Tuning a minibinder against a peptidyl-prolyl isomerase

The target is a peptidyl-prolyl cis-trans isomerase, an enzyme that speeds the flipping of the peptide bond ahead of a proline.

Target sequence: MATTTPSGLQIDDVQTGSGAEAKAGRSVQVHYTGWLHDPKAPNGRGQKFDSSKDRNDPFEFSLGAGMVIRGWDEGVQGMKEGGVRVLTIPAELGYGARGAGGVIPPNATLVFEVELLKA

Starting binder, 92 residues: MNKREIIEKILEIAEEIRREGIKEDPRITLKRLAKKHGVPKEYRSMAVDLILALIRGEAPPPGFEFDEDNPEFMKLMKKAKKIIEEIKELLQ

The predicted pose of the binder on its target:
Amino acid sequence: MATTTPSGLQIDDVQTGSGAEAKAGRSVQVHYTGWLHDPKAPNGRGQKFDSSKDRNDPFEFSLGAGMVIRGWDEGVQGMKEGGVRVLTIPAELGYGARGAGGVIPPNATLVFEVELLKA
Amino acid sequence: MNKREIIEKILEIAEEIRREGIKEDPRITLKRLAKKHGVPKEYRSMAVDLILALIRGEAPPPGFEFDEDNPEFMKLMKKAKKIIEEIKELLQ
């Protein structure tokens, strides 16, 4: 069952990992798939716009450093290695009113499935 | 490393590709060059995927937010895009 944080981030722990915990200030490595949210689509997953799995190249980043959208910096914290979370990210925690080029429209809510590979 | 520093490293990587060309898979080459130019391990995915997104007109990596209200950042981005356009056939 999904929970909503005070920021408006919706987190659904699909699978709880058993390894190291992702903490702010540390590097993490994930696989992810991102969709535009569509309430009429199955599980809210509209158009897929990106996936690290499609290029077979896990994504590594410094958690809590402000280099990723805020929904990720908040939503990945507390995951354990092997875990899978689905993050439904309101636009203010994603790409905002500006969107991203021709791919992410203004004010888009995003859905990400994130698998923590290494923390 | 901040967003400006990432773009500066992208410029260094693009300049090397312009001078030397590419002999292997673009993604492998970009990761090797990111390491060579001092991009810390936790920022290499961002640097590589941003270069490829700029070439392909795709969404930026899911963590990268352009600082479009910062004139100095946008000037650096324009310079990076210009060099990347010159080398884009080498990266496809």

The site on the target is a pocket lined by Tyr32, Phe59, Val68, Ile69, Trp72 and Tyr95. Around it lie Met67, a loop running through Ala100 and Val103, and the charged residues Asp50, Arg55, Asp57 and Glu60. The binder lays its third helix along target residues 55 to 62 and dips the following loop into the pocket.

All structures and binding changes here come from computation, and none has been checked by measurement. Each round mutates the reference, meaning the best design so far.

Round 1. The N2Q+K31I variant is predicted to bind much less tightly than the reference. In the starting binder, Asn2 only grazes target Met67, while Lys31 on the second helix forms a salt bridge with target Asp57. Isoleucine cannot pair with that acid, which may be the larger cost. The variant has no reliable modelled pose, however, so its contacts are unknown.

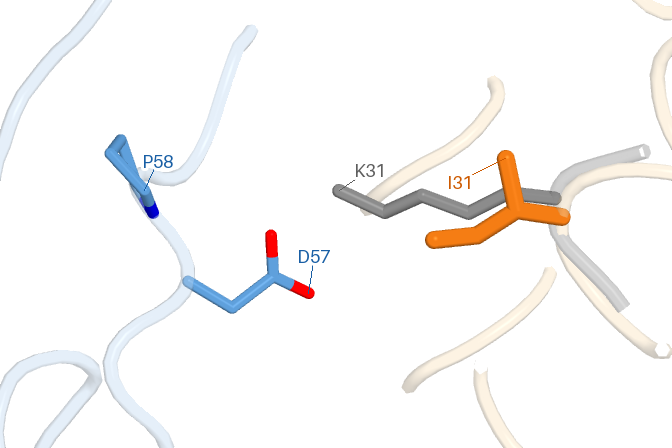
K31I near target Asp57 and Pro58, with the old side chain in gray, the new one in orange and target residues in blue. Dashes in these pictures mark polar contacts in a single prediction; the text follows the consensus of the predictions, so the two can differ.

Round 2. With K41N+Y43T+G63Y, predicted binding is sharply down. Binder Lys41 had paired with target Glu60, Tyr43 had rested on target Met67, and the backbone of Gly63 had hydrogen-bonded to that of target Ile69. The mutations remove a charge, shrink a hydrophobic contact and put a large ring into a loop that sits close against the target. Any of these could hurt, and there is again no trustworthy pose to inspect.

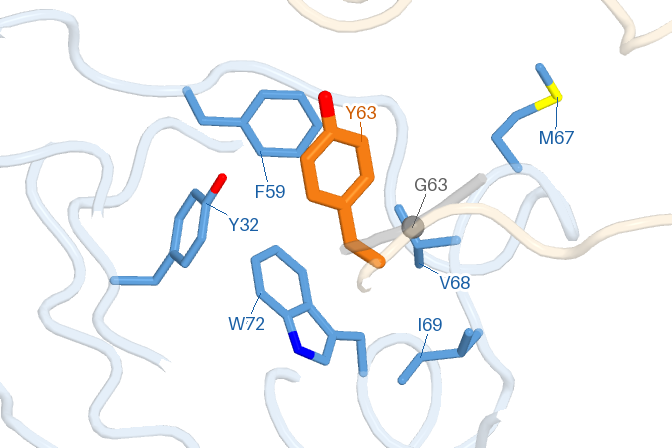
G63Y beside target Tyr32, Phe59, Met67, Val68, Ile69 and Trp72.

Round 3. D25P+D49E+P61S seems to help predicted binding. Binder residue 61 trades proline's packing on target Phe59 for a serine hydrogen bond to target Asp50, plausibly a better match for this polar part of the pocket. Binder Glu49 keeps the salt bridge that aspartate made with target Arg55, and residue 25 makes no lasting contact in either form. Elsewhere, binder Glu58 and Ala59 pick up target Val103 and Ala100, while binder Arg27 lets go of target Asp57. No single mutation can take the credit, and all three enter the reference.

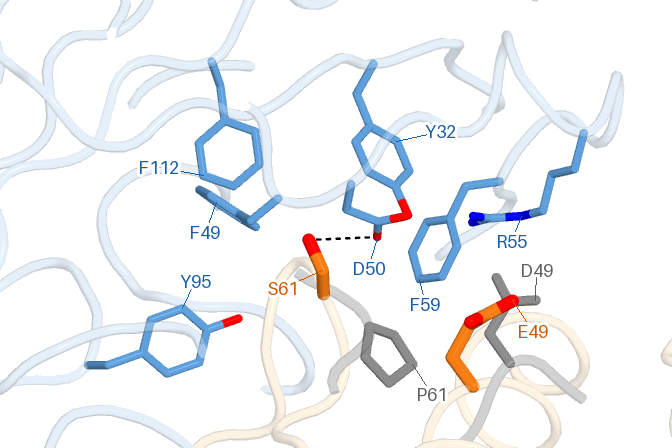
P61S and D49E among target Tyr32, Phe49, Asp50, Arg55, Phe59, Tyr95 and Phe112.

Round 4. The G57I+S61D+E65R variant is expected to bind far less tightly, and it cannot be placed on the target with confidence. Binder Ser61 had bonded to target Asp50 and binder Glu65 had paired with target Arg70, so both replacements risk putting like charges together. Isoleucine also adds bulk where binder Gly57 had just brushed target Gly101. Repulsion is a reasonable but unproven explanation.

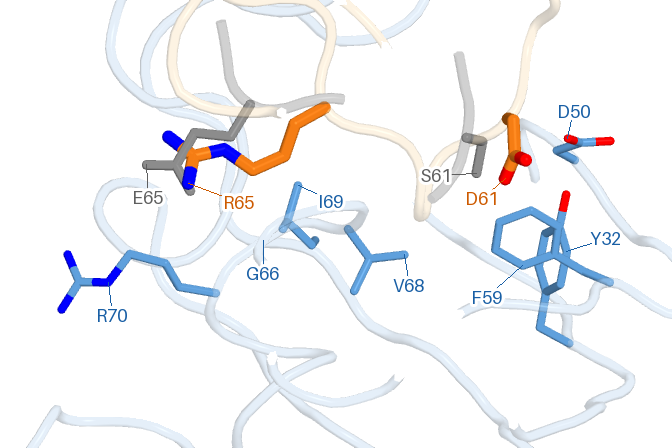
S61D and E65R with target Tyr32, Asp50, Phe59, Gly66, Val68, Ile69 and Arg70.

Round 5. For I6F+I83V, computed binding is up. Residue 6, on the binder's first helix, packs against target Met67 both before and after, and a broad aromatic ring may suit the methionine better. Residue 83, on the fourth helix, stays off the interface. Binder Met46 also gains a contact with target Val68, and binder Gly63 makes a backbone hydrogen bond to target Ile69. Phe6 is the likelier contributor, though it is not tested alone, and both mutations are kept.

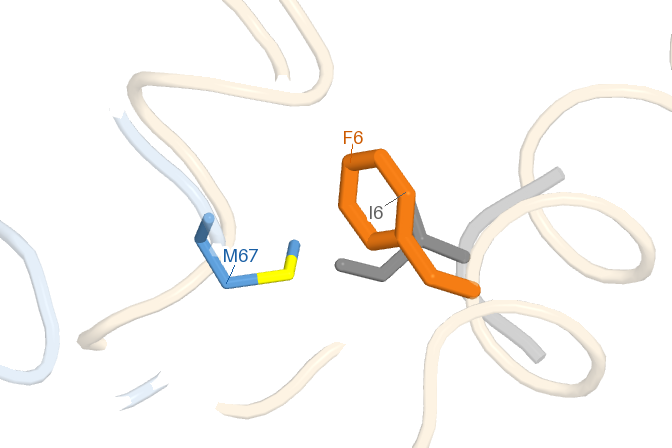
I6F next to target Met67.

Round 6. E65P+E89D appears to strengthen binding in the model. Binder Glu65 only skims target residues 66 to 70 in the reference, whereas Pro65 settles onto Met67 and Val68. Proline offers a small nonpolar surface and may also steady the loop. Binder residue 89 has no regular contact either way. Binder Arg27 regains its salt bridge to target Asp57, although the Met46 and Gly63 contacts gained in round 5 slip away. This variant becomes the reference.

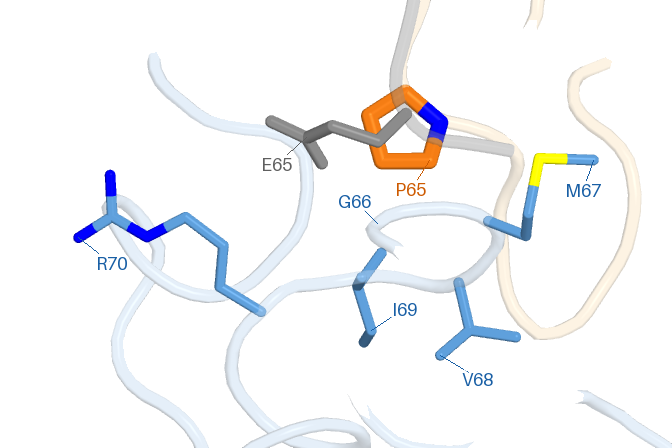
E65P alongside target Gly66, Met67, Val68, Ile69 and Arg70.

Round 7. The M46G+A53Y+E58K variant is predicted to bind much more weakly. Binder Met46 packs on target Phe59, which glycine hardly reaches, and glycine also tends to destabilize a helix. Binder Lys58 largely loses the contact that glutamate had with target Val103. Binder Tyr53 reaches target Ala100 and Gly101, which alanine did not, and hydrogen-bonds to the Gly101 backbone. Meanwhile, binder Ala59 leaves target Tyr95 and Ala100, and binder Pro60 packs there instead. The new contacts apparently do not repay the losses.

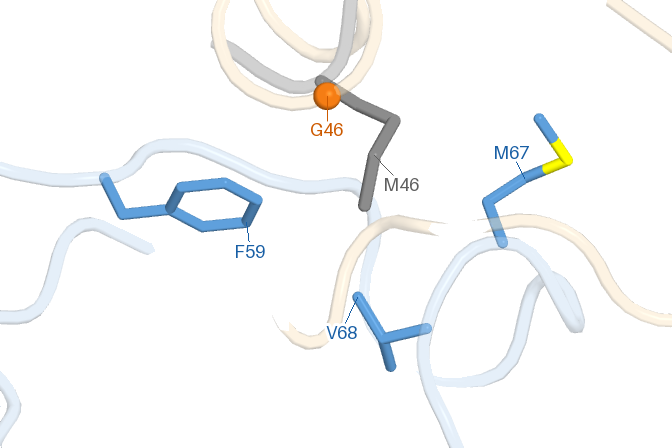
M46G with target Phe59, Met67 and Val68.

Round 8. With M46G+A53Y, predicted binding is down, though by less than in round 7. Binder Gly46 again falls short of target Phe59, Tyr53 again meets target Ala100 and Gly101, and binder Ala59 loses the same packing. The two variants differ only by E58K, so lysine appears to add a penalty in this background. The contacts do not clearly say why, since Glu58 also loses target Val103 here.

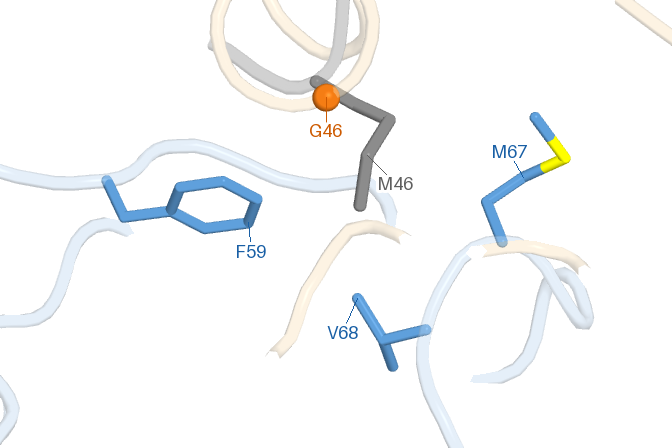
M46G shown against target Phe59, Met67 and Val68.

Round 9. A53Y+E85L seems to hurt modelled binding. With Met46 in place, binder Tyr53 makes only glancing contact with target Ala100 and Gly101. Binder residue 85 stays clear of the target, and binder Glu42 loses its contact with target Ser27. These small shifts do not readily explain the decline, but none of the three variants carrying Tyr53 beats the reference.

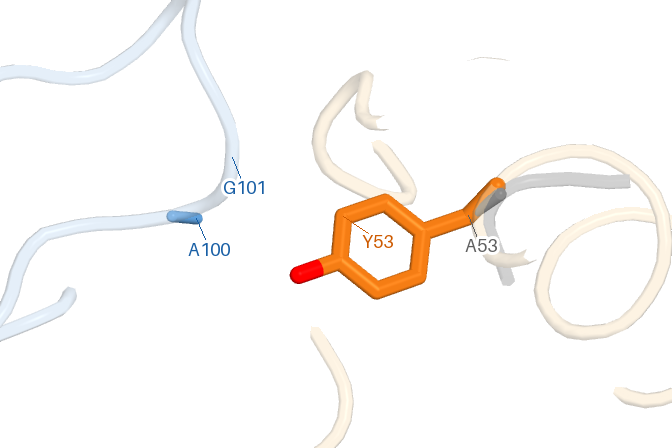
A53Y near target Ala100 and Gly101.

Round 10. The K41Q+E42K+P60F variant is computed to bind far less tightly. Binder Gln41 still hydrogen-bonds to target Glu60, but without lysine's charge pairing. Binder Glu42 had packed on target Ser27, Phe61 and Ser62, and lysine retains only Ser62. Binder Phe60 keeps proline's backbone bond to target Tyr95 and adds packing on target Phe59, while neighboring Ser61 loses its backbone bond to target Tyr32. Weaker anchoring of the third helix and a disturbed loop may both contribute.

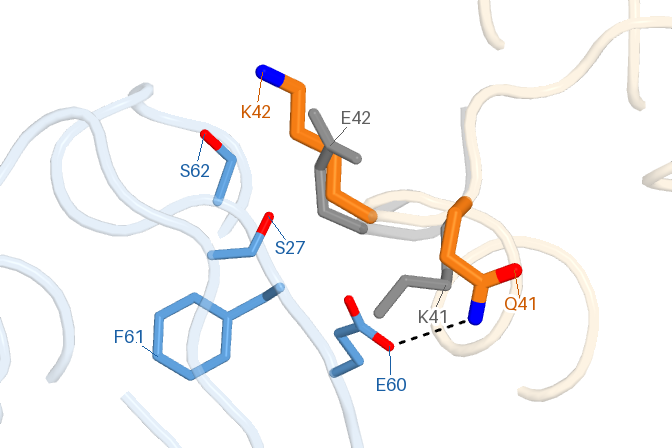
E42K and K41Q beside target Ser27, Glu60, Phe61 and Ser62.

Round 11. For F6L+A59L, expected binding is steeply down. Binder Leu6 fails to hold target Met67, which both phenylalanine and the original isoleucine reached, so hydrophobicity alone seems insufficient. Binder Leu59 keeps alanine's contacts with target Tyr95 and Ala100 and adds Ile104. Yet binder Arg27 loses its salt bridge, and binder Glu42 loses target Ser27 and Phe61. Either mutation might have nudged the binder out of position.

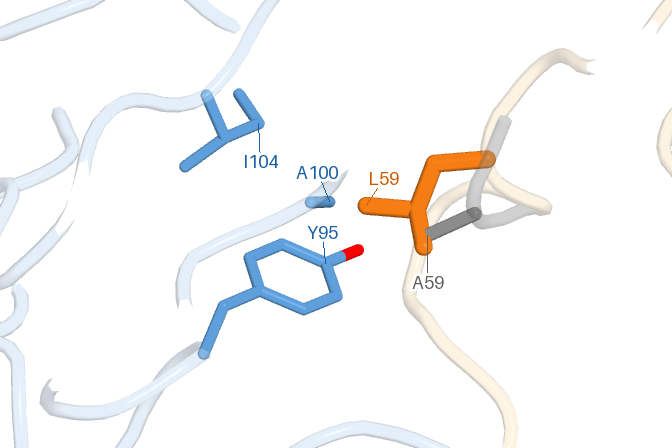
A59L among target Tyr95, Ala100 and Ile104.

Round 12. R27K+E58Q looks very harmful to predicted binding, despite being chemically conservative. Binder Lys27 keeps the salt bridge to target Asp57 and stays near the positive Arg55, but no longer packs against it. Arginines can stack their flat ends together, which lysine cannot mimic. Binder Gln58 gives up a negative charge yet still touches target Val103. The contacts change too little to account for so large a drop.

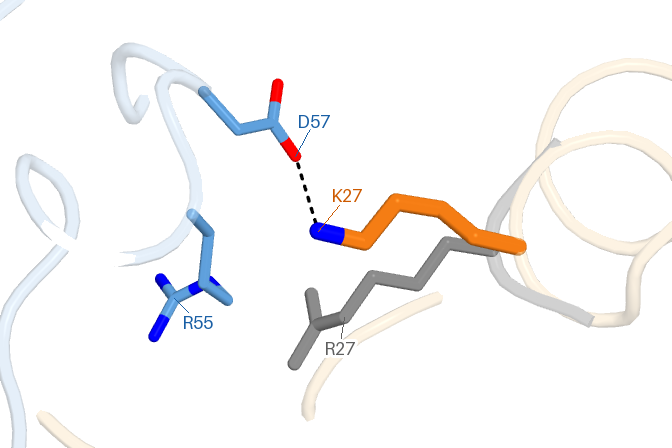
R27K with target Arg55 and Asp57.

Round 13. The K41L+E49A variant is predicted to bind much less tightly. Binder Leu41 scarcely meets target Glu60, lysine's former partner. Binder Ala49 loses both glutamate's salt bridge to target Arg55 and its packing on target Phe59. Removing an acid from near target Asp57 apparently cannot make up for this. Two charge pairs along the third helix disappear together, so their separate worth is unknown.

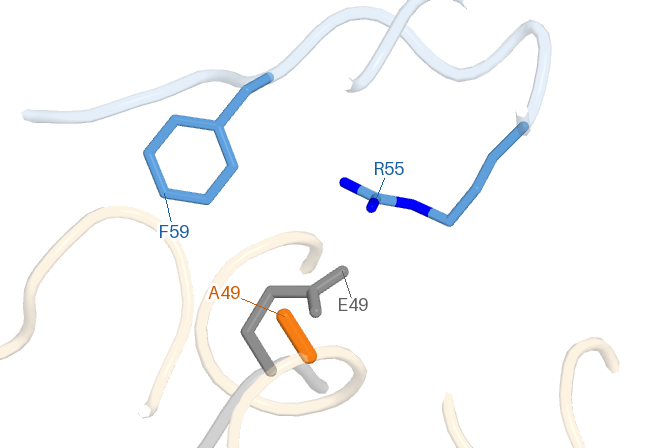
E49A near target Arg55 and Phe59.

Round 14. With T29A+P65E, modelled binding is down. Binder residue 29 makes no lasting target contact before or after. Restoring glutamate at binder position 65 replaces proline's packing on target Met67 and Val68 with a light touch on Gly66 and Met67. This mirrors round 6 with a different companion mutation, strengthening the case that Pro65 itself helps.

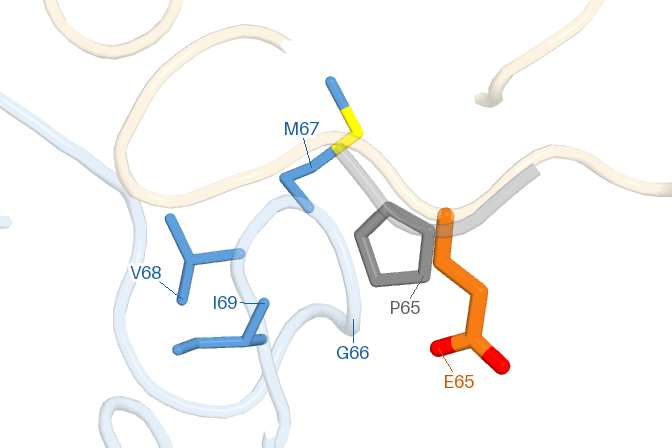
P65E alongside target Gly66, Met67, Val68 and Ile69.

Round 15. L54Y+S61P seems to hurt predicted binding badly. Binder residue 54 stays off the target in both forms. Binder Pro61 returns to target Phe59, giving up serine's hydrogen bonds to target Asp50 and Tyr32. Proline has neither a hydroxyl nor a backbone NH to donate. Binder Ala59 also moves from target Tyr95 and Ala100 to Val103. Together with rounds 3 and 4, this suggests that position 61 favors a small hydrogen-bond donor, though Tyr54 could share the blame.

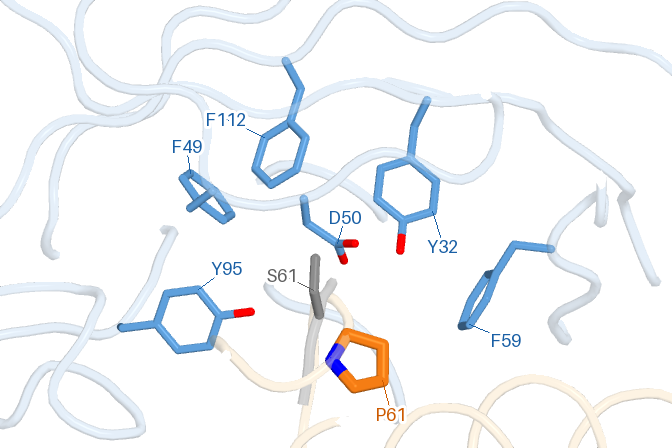
S61P among target Tyr32, Phe49, Asp50, Phe59, Tyr95 and Phe112.

Round 16. The K3N+P62W variant is expected to bind less tightly. Binder Pro62 nestles among target Tyr32, Phe59, Val68 and Trp72. Tryptophan keeps Phe59, Trp72 and the backbone bond to Ile69 but loses Tyr32 and Val68, suggesting that the compact ring fits better. Binder Met46 gains packing, while Glu42 and Ala59 lose some. Binder Asn3 sheds only lysine's faint contact with target Gly66 and Met67, making position 62 the likelier cause.

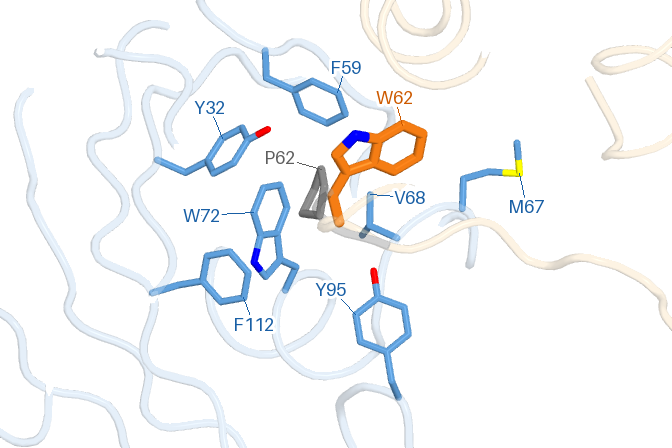
P62W surrounded by target Tyr32, Phe59, Met67, Val68, Trp72, Tyr95 and Phe112.

The best design overall comes from round 6 and carries I6F+D25P+D49E+P61S+E65P+I83V+E89D. It is predicted to bind far better than the starting binder, with a confidently modelled interface.

Final sequence: MNKREFIEKILEIAEEIRREGIKEPPRITLKRLAKKHGVPKEYRSMAVELILALIRGEAPSPGFPFDEDNPEFMKLMKKAKKVIEEIKDLLQ

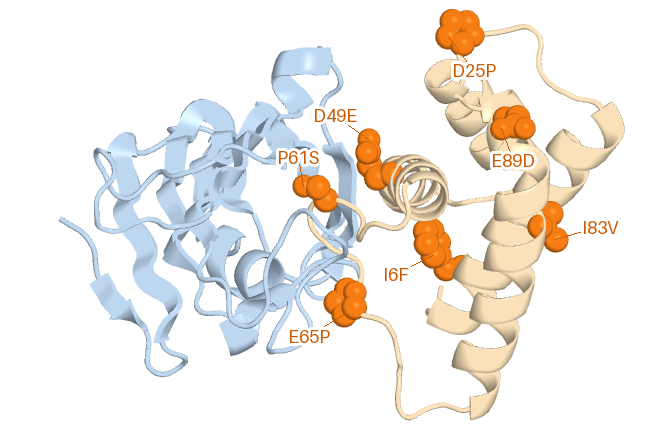
The whole final complex, with the target in pale blue, the binder in pale orange and the side chains that differ from the start as orange spheres.

For this target, the predictions favor a compact binder loop in the pocket, with Pro62 among the aromatic rings, Ser61 bonding to target Asp50 and Tyr32, and the backbone at Pro60 and Gly63 bonding to target Tyr95. They also favor hydrophobic cover for target Met67, supplied by binder Phe6, Tyr43, Phe64 and Pro65, and a side chain such as Met46 that reaches target Phe59.

Around the rim, the favored design matches charges: binder Arg27 and Lys31 to target Asp57, Lys41 to target Glu60, Glu49 to target Arg55, and Glu68 to target Arg98. It keeps glutamate at binder positions 42 and 58.

The predictions argue against breaking those charge pairs, placing an acid beside target Asp50, or stripping the side chain from binder position 46. Extra bulk at binder positions 53, 59, 60, 62 and 63 appears only in variants that fare worse, even when it adds contacts. Because every round combines mutations, these preferences are firmer as a pattern than at any single position.